The starting design is a nanobody that sits across a strand and a helix of its target, the small ubiquitin-related modifier from Plectus sambesii.

Target sequence: MSQSSEEVDKKPLKAINTDGPPSESKEDKSLTLKVKDQNGVELTFRYKKTATLHKLFDYYCEQMNFSAALVRFIYDGVHILAKQTPEELNLKDGDVIEVFARQDGGGRHYY

Starting nanobody: QVQLVESGGGLVQPGRSLRLSCAASGYNFNFADRAWYRQAPGKQRELVASINYRGKTKYADSVKGRFTISRDNGKNTVYLQMNSLKPEDTAVYYCNVGNFDYWGQGTQVTVSS

Here is the predicted structure of the unmutated complex.
């Protein structure tokens, strides 16, 4: 019985950050972002670091029944734009984005 | 908190069908894009199908014509109808809300003789 003791152990050593089930990964592709409005209502999201903030802002505005044209998104006092990404802005896990109503919200229709 | 719960996976023979469901809770995702991904052992996760909030769908070439994504906004749920299953479709299937990192535990689909 020859039992080869030398199987080539050539697994990839560098596991890419998983996009699958929730797990603590060493190279997390996502982060936790909190979005808080002027009334103190806070929603918490897991978001991809490399995705533009368009979908987060759009979703938040739809959820809160805001028009995107009627609000500003602020991180650490700085106005941030939907075309930017969390990675580009160097956002960290648990960071808070604040939402302020624009003063003249003339784009709102009936409701 | 947000939860996504996949169901409907199983072991089936080639040529058979399965329907996966993904129920979301915690937030109303009717205004977000919904998607199914799959990951086979030793492979990178791949997008299988997506549906935007207006109902426009996209499919991976490998499943086009066999799989159908749909959504039921009243139940905050997205479905994947998988027809004419092949051994190559064997994977863990995950639902996702586009660009968000919300995932369930996944549901195993195994297509084998």
């Amino acid at each position: 019985m020859s039992q080869s003791s030398e199987e080539v152990d050539k697994k990839p050593l560098k596991a890419i950050n998983t996009d699958g089930p929730p797990s603590e990964s060493k190279e997390d592709k996502s982060l936790t972002l909190k979005v808080k409005d002027q009334n103190g209502v806070e929603l918490t999201f897991r978001y991809k670091k490399t995705a533009t903030l368009h979908k987060l802002f759009d979703y938040y505005c739809e959820q809160m029944n805001f028009s995107a044209a009627l609000v500003r998104f602020i991180y650490d006092g700085v106005h941030i734009l939907a075309k930017q990404t969390p990675e580009e802005l160097n956002l960290k896990d648990g960071d808070v984005i604040e939402v302020f109503a624009r003063q003249d919200g003339g784009g709102r229709h009936y409701y | 908190q947000v939860q996504l719960v996949e169901s409907g996976g199983g072991l089936v023979q080639p040529g058979r069908s399965l329907r996966l469901s993904c129920a979301a809770s915690g937030y109303n995702f009717n205004f977000a894009d919904r998607a199914w991904y799959r990951q086979a052992p030793g492979k990178q996760r791949e997008l299988v199908a997506s549906i935007n909030y207006r109902g426009k769908t996209k499919y991976a070439d490998s499943v086009k014509g066999r799989f159908t994504i749909s959504r039921d906004n009243g139940k905050n749920t997205v479905y994947l109808q998988m027809n004419s299953l092949k051994p190559e479709d064997t994977a863990v299937y995950y639902c996702n809300v586009g660009n968000f990192d919300y995932w369930g535990q996944g549901t195993q689909v195994t297509v084998s003789s």

Numbering runs sequentially along each chain, not by an antibody scheme. The binder's CDR3 loop makes backbone hydrogen bonds to target Arg46 and Lys48, and sets Phe100 between the strand and the helix. Its CDR1 loop leans on target Tyr59, while binder Asp33 forms a salt bridge with target Lys55. All structures and binding effects here are computed, not measured.

## Mutant 1: Ala32Ile

Q: Would Ala32Ile bind the target less well than the starting design, our first running best?

A: Yes, it is predicted to bind less well. Binder Ala32 rests against target Tyr59, and with isoleucine no reliable pose emerges. A branched side chain may be too bulky here.

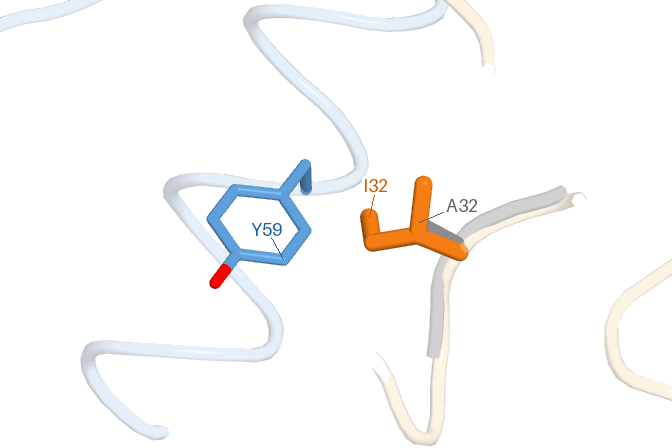
Ala32Ile is overlaid on the earlier pose beside target Tyr59, with the old side chain gray, the new one orange and target residues blue. Dashes in these pictures mark polar contacts in a single prediction; the discussion ignores those that don't recur across predictions.

## Mutant 2: Ala32Lys

Q: Would Ala32Lys be a gain or a loss for binding?

A: A predicted loss. Lysine replaces the methyl group against target Tyr59, and the binder's placement becomes uncertain. Its length, or its positive charge near target Lys55, could be responsible.

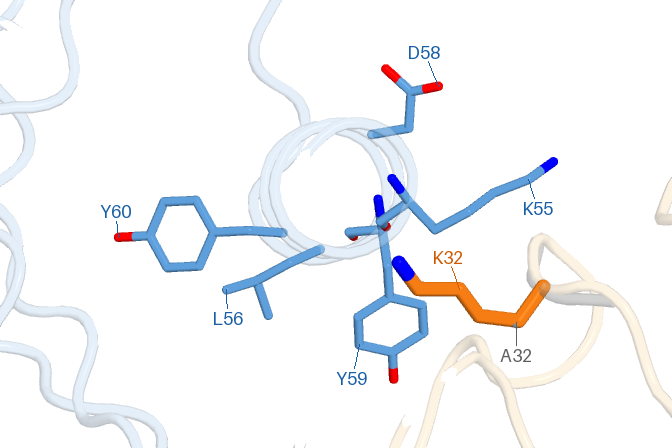
Ala32Lys is overlaid on the earlier pose near target Lys55, Asp58 and Tyr59.

## Mutant 3: Tyr27Leu+Phe100Glu+Asp101Glu

Q: Before we order Tyr27Leu+Phe100Glu+Asp101Glu, does it hurt binding?

A: Yes, predicted binding suffers, with no dependable pose. The old residues all touch the target strand, and Phe100 nestles among target Phe45, Tyr47, Leu56 and Tyr59. Burying a charge in that oily pocket is probably costly, though the mutations cannot be separated.

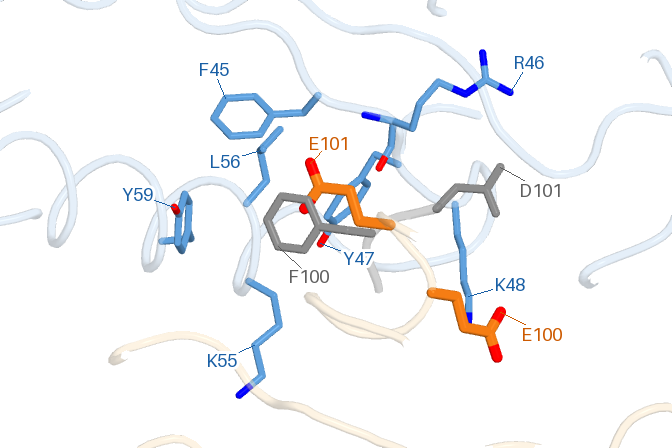
Phe100Glu+Asp101Glu is overlaid on the earlier pose near target Phe45, Arg46 and Tyr59.

## Mutant 4: Tyr102Phe

Q: Would Tyr102Phe bind less well than the running best?

A: Yes, weaker binding is expected. Binder Tyr102 lies against target Arg46 and hydrogen-bonds to the backbone of target Thr44 and Arg46. Phenylalanine lacks only the hydroxyl yet leaves the pose unsettled, suggesting that this group helps anchor the loop.

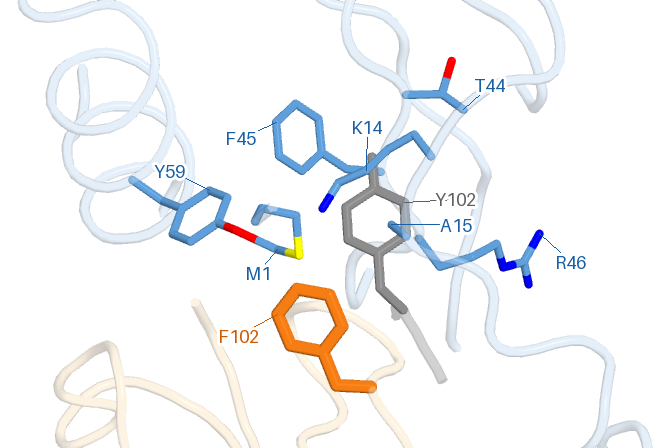
Tyr102Phe appears with target Thr44, Phe45 and Arg46.

## Mutant 5: Tyr27Glu

Q: Is Tyr27Glu a gain or a loss?

A: A computed loss. Binder Tyr27 touches target Phe45 and hydrogen-bonds to the backbone of target Thr44. The mutant cannot be placed reliably, perhaps because a carboxylate is a poor partner for a nonpolar ring.

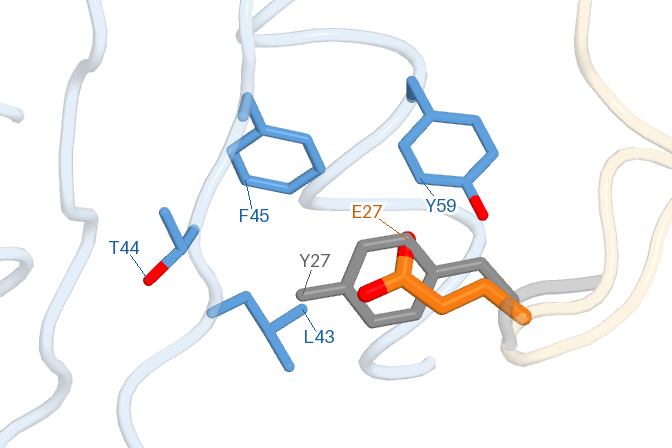
Tyr27Glu is overlaid on the earlier pose beside target Thr44 and Phe45.

## Mutant 6: Asn99Leu

Q: Before Asn99Leu goes on the order sheet, does it hurt binding?

A: Yes, modelled binding suffers. Binder Asn99 fits against target Tyr47, Ala51 and Lys55, with its backbone bonded to target Lys48. Leucine gives no trustworthy pose and may crowd this spot.

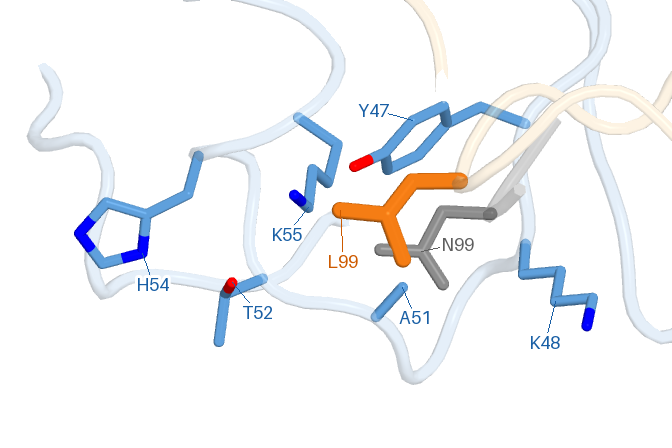
Asn99Leu is overlaid on the earlier pose among target Tyr47, Ala51 and Lys55.

## Mutant 7: Tyr27Leu+Asn99Ala+Asp101Gly

Q: Would Tyr27Leu+Asn99Ala+Asp101Gly bind less well than the running best?

A: No, it is predicted to bind far better, and it becomes the running best. Leu27 still touches target Phe45 but loses the hydrogen bond to target Thr44. Ala99 no longer reaches target Ala51, and Gly101 gives up the contacts with target Ser30 and the salt bridge with target Arg46. Both keep their backbone hydrogen bonds.

The pose shifts: binder Phe29 eases off target Tyr59, while binder Asn96 and the Gly98 backbone gain hydrogen bonds to target Lys48. Smaller side chains may let CDR3 settle more comfortably, but no single mutation can take the credit.

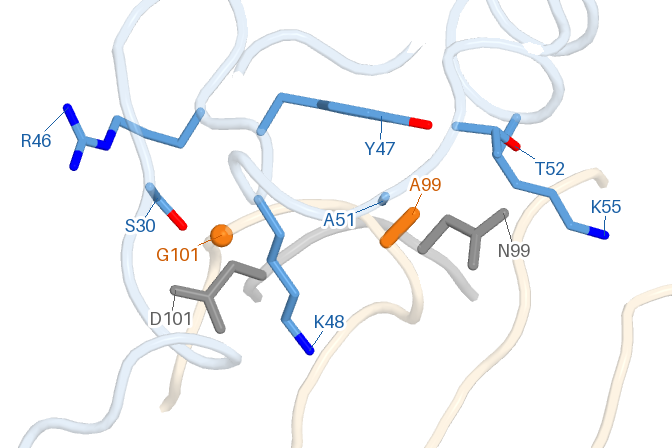
Asn99Ala+Asp101Gly appears with target Ser30, Arg46, Tyr47 and Lys48.

## Mutant 8: Ala99Tyr

Q: Would Ala99Tyr be a gain or a loss?

A: A predicted loss. Tyrosine keeps alanine's contacts and adds target Ala51, but the binder moves, and its Asn96 and Gly98 lose their bonds to target Lys48. The ring may wedge the loop out of position.

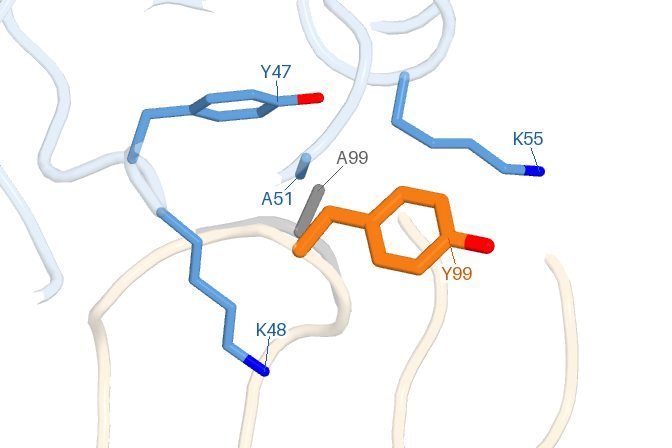
Ala99Tyr appears near target Tyr47, Lys48 and Ala51, with the old binder overlaid on the new pose.

## Mutant 9: Asp33Ser+Tyr53Asp+Tyr102Glu

Q: Before we order Asp33Ser+Tyr53Asp+Tyr102Glu, does it hurt binding?

A: Yes, predicted binding suffers badly, and no clear pose remains. Serine cannot form Asp33's salt bridge with target Lys55, and glutamate lacks the ring that Tyr102 lays against target Phe45 and Arg46. Binder Tyr53 only grazes that lysine, though any of the three mutations could contribute.

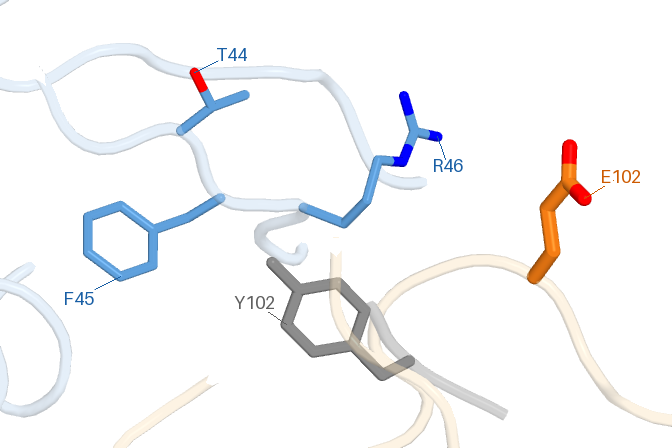
Tyr102Glu is overlaid on the earlier pose beside target Thr44, Phe45 and Arg46.

## Mutant 10: Ala32Ile

Q: Would Ala32Ile, now made in the current running best, bind less well?

A: Yes, far less well, by prediction. Here Ala32 has no steady target contact. Isoleucine reaches target Tyr59, and in the shifted pose binder Phe100 meets target Lys55. These added contacts do not explain the loss.

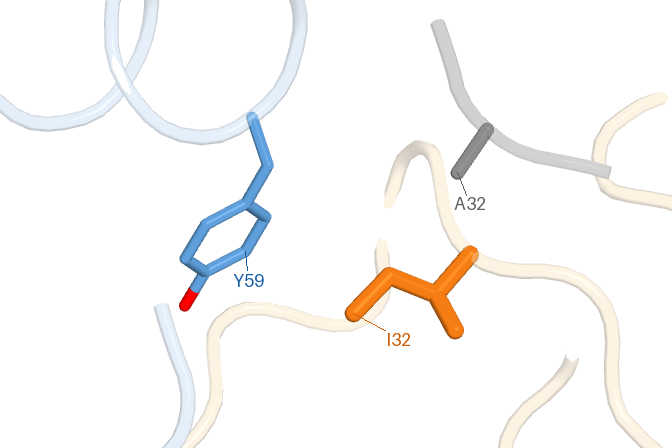
Ala32Ile appears beside target Tyr59.

## Mutant 11: Gly98Val

Q: Is Gly98Val a gain or a loss?

A: A large predicted gain, and it is carried into the running best. Glycine's backbone bond to target Lys48 goes, and valine merely brushes target Lys55. However, the pose shifts so that binder Ala32, Phe100 and Trp103 settle against target Tyr59, Lys55 and Lys48, respectively. Valine restricts backbone motion, so it may act by shaping the loop.

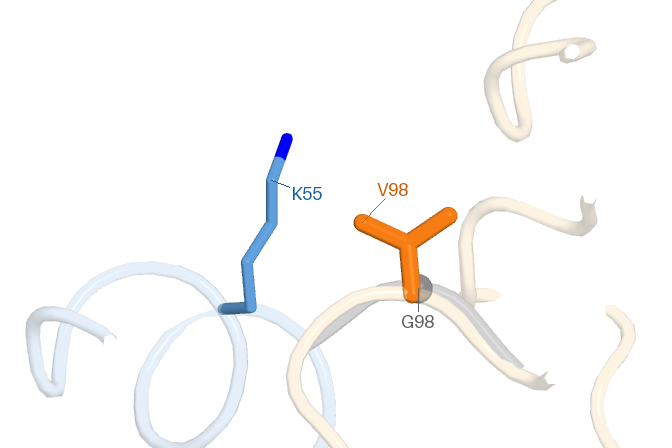
Gly98Val appears near target Lys55, with the old binder overlaid on the new pose.

## Mutant 12: Asn28Tyr+Phe31Ala+Asn96Glu

Q: Before Asn28Tyr+Phe31Ala+Asn96Glu goes on the order sheet, does it hurt binding?

A: Yes, computed binding falls sharply. Tyr28 keeps the backbone bond to target Tyr59, Ala31 loses phenylalanine's contact with target Gln63, and Glu96 turns a hydrogen bond with target Lys48 into a salt bridge. As the binder shifts, its Asn30 bonds to target Gln63, but its Gly101 and Trp103 lose their hold on target Arg46 and Lys48. The new polar contacts apparently cannot repay the lost packing and backbone pairing.

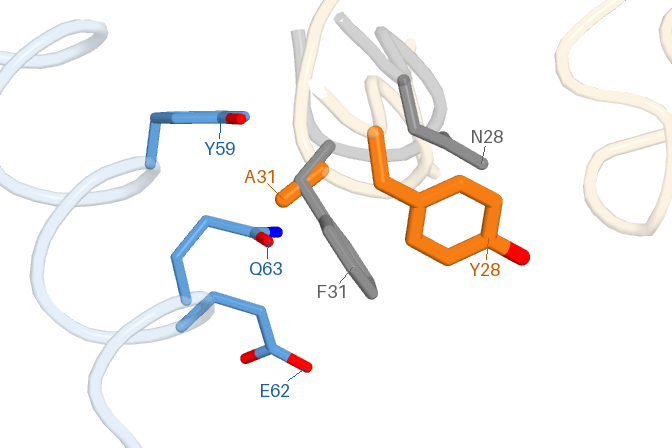
Asn28Tyr+Phe31Ala appears with target Tyr59, Glu62 and Gln63.

## Mutant 13: Leu27Tyr+Ala99Leu+Gly101Glu

Q: Would Leu27Tyr+Ala99Leu+Gly101Glu bind less well than the running best?

A: Yes, it is expected to bind much less well, and its pose is uncertain. Tyrosine returns where leucine touches target Phe45, and larger side chains replace the small ones at the backbone bonds to target Arg46 and Lys48. Crowding along that strand is a plausible cause.

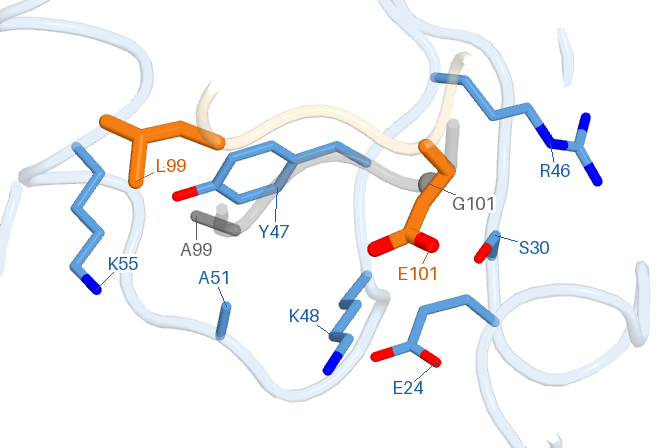
Ala99Leu+Gly101Glu appears with target Ser30, Arg46, Tyr47 and Lys48.

## Mutant 14: Val98Ala

Q: Would Val98Ala be a gain or a loss?

A: A large predicted loss. Both residues only graze target Lys55, so direct contacts do not explain it. The pose shifts, consistent with valine influencing the loop's shape.

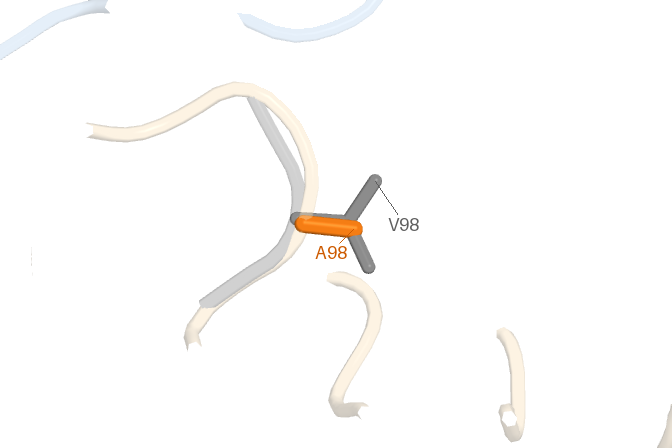
Val98Ala appears with the old binder overlaid on the new pose and no target residue close enough to draw.

## Mutant 15: Phe31Leu+Gly101Met+Tyr102Phe

Q: Before we order Phe31Leu+Gly101Met+Tyr102Phe, does it hurt binding?

A: Yes, modelled binding suffers greatly, leaving no reliable pose. The binder loses the Phe31 ring that covers target Tyr59, Glu62 and Gln63, and gains bulk where Gly101 pairs with target Arg46. Tyr102Phe is unfavorable alone in the starting design, but its share here is unknown.

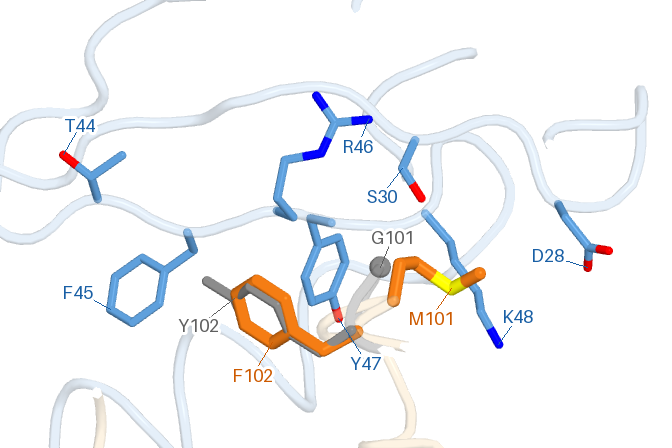
Gly101Met+Tyr102Phe is overlaid on the earlier pose near target Ser30, Phe45 and Arg46.

## Mutant 16: Phe29Ile+Asp33Gly+Ala99Gly

Q: Would Phe29Ile+Asp33Gly+Ala99Gly bind less well than the running best?

A: Yes, far weaker binding is predicted, with no settled pose. Binder Phe29 only skims target Tyr59, but the glycines remove the salt bridge to target Lys55 and the methyl group against target Tyr47. They may also loosen both loops.

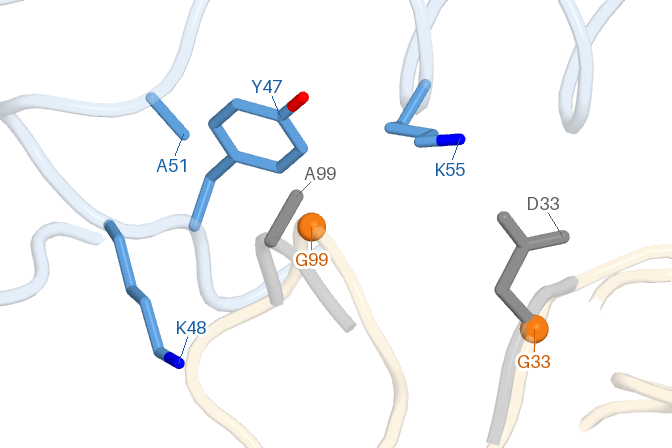
Asp33Gly+Ala99Gly is overlaid on the earlier pose near target Tyr47 and Lys55.

## Mutant 17: Ala32Val+Val98Ile+Gly101Asp

Q: Is Ala32Val+Val98Ile+Gly101Asp a gain or a loss?

A: A computed loss. Val32 and Ile98 keep the old contacts, and Asp101 regains its hydrogen bond to target Ser30 and salt bridge with target Arg46. Yet the pose moves, and binder Asn96 and Trp103 release target Lys48, which may outweigh those gains.

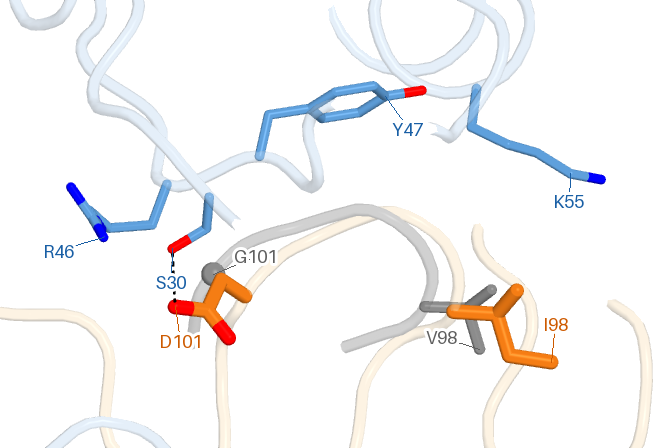
Val98Ile+Gly101Asp appears with target Ser30, Arg46 and Lys55.

## Mutant 18: Ala99Gln

Q: Before Ala99Gln goes on the order sheet, does it hurt binding?

A: Yes, predicted binding drops steeply. Glutamine keeps alanine's contacts and reaches target Ala51, while the shifted binder loses its Asn96 and Trp103 contacts with target Lys48. As with tyrosine, extra reach here seems to displace the loop.

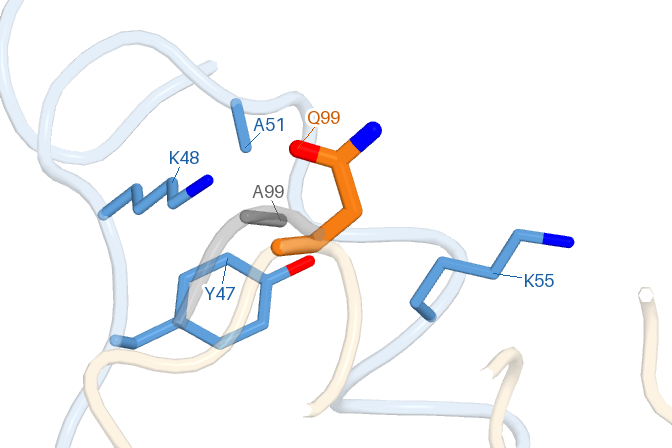
Ala99Gln appears among target Tyr47, Lys48, Ala51 and Lys55.

## What this target wants

The overall best is Tyr27Leu+Gly98Val+Asn99Ala+Asp101Gly, which has a confidently modelled interface and is predicted to bind far better than the start.

Final sequence: QVQLVESGGGLVQPGRSLRLSCAASGLNFNFADRAWYRQAPGKQRELVASINYRGKTKYADSVKGRFTISRDNGKNTVYLQMNSLKPEDTAVYYCNVVAFGYWGQGTQVTVSS

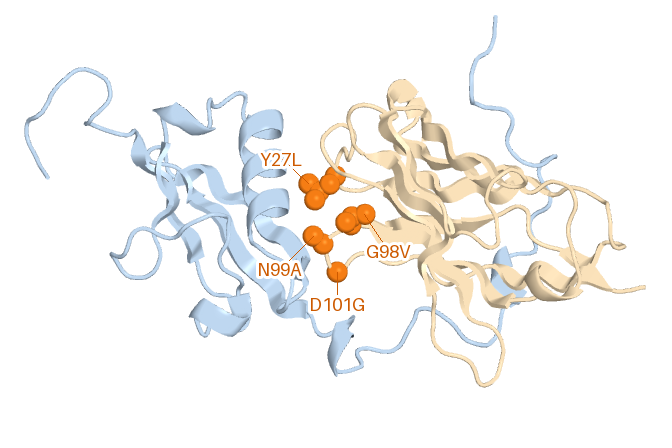
The final complex shows the target in pale blue, the binder in pale orange and the mutated side chains as orange spheres.

The predictions favor a CDR3 whose backbone pairs with target Arg46 and Lys48. In the binder, that means small residues at 99 and 101 (alanine and glycine), valine at 98, Phe100 in the hydrophobic pocket and Tyr102 with its hydroxyl. Binder Asn96 and Trp103 should stay within reach of target Lys48.

In CDR1, they favor a nonpolar residue at 27 against target Phe45, aromatic Phe31 and small Ala32 against target Tyr59, and acidic Asp33 opposite target Lys55. The preferences at binder positions 31, 33, 100 and 101 are less certain, since they rest on contacts and combined mutations.

The predictions disfavor anything larger than alanine at binder positions 32 and 99, a smaller residue at 98, and glutamate in place of the interface rings. An added contact or salt bridge is no guarantee of better predicted binding when the rest of the binder moves with it.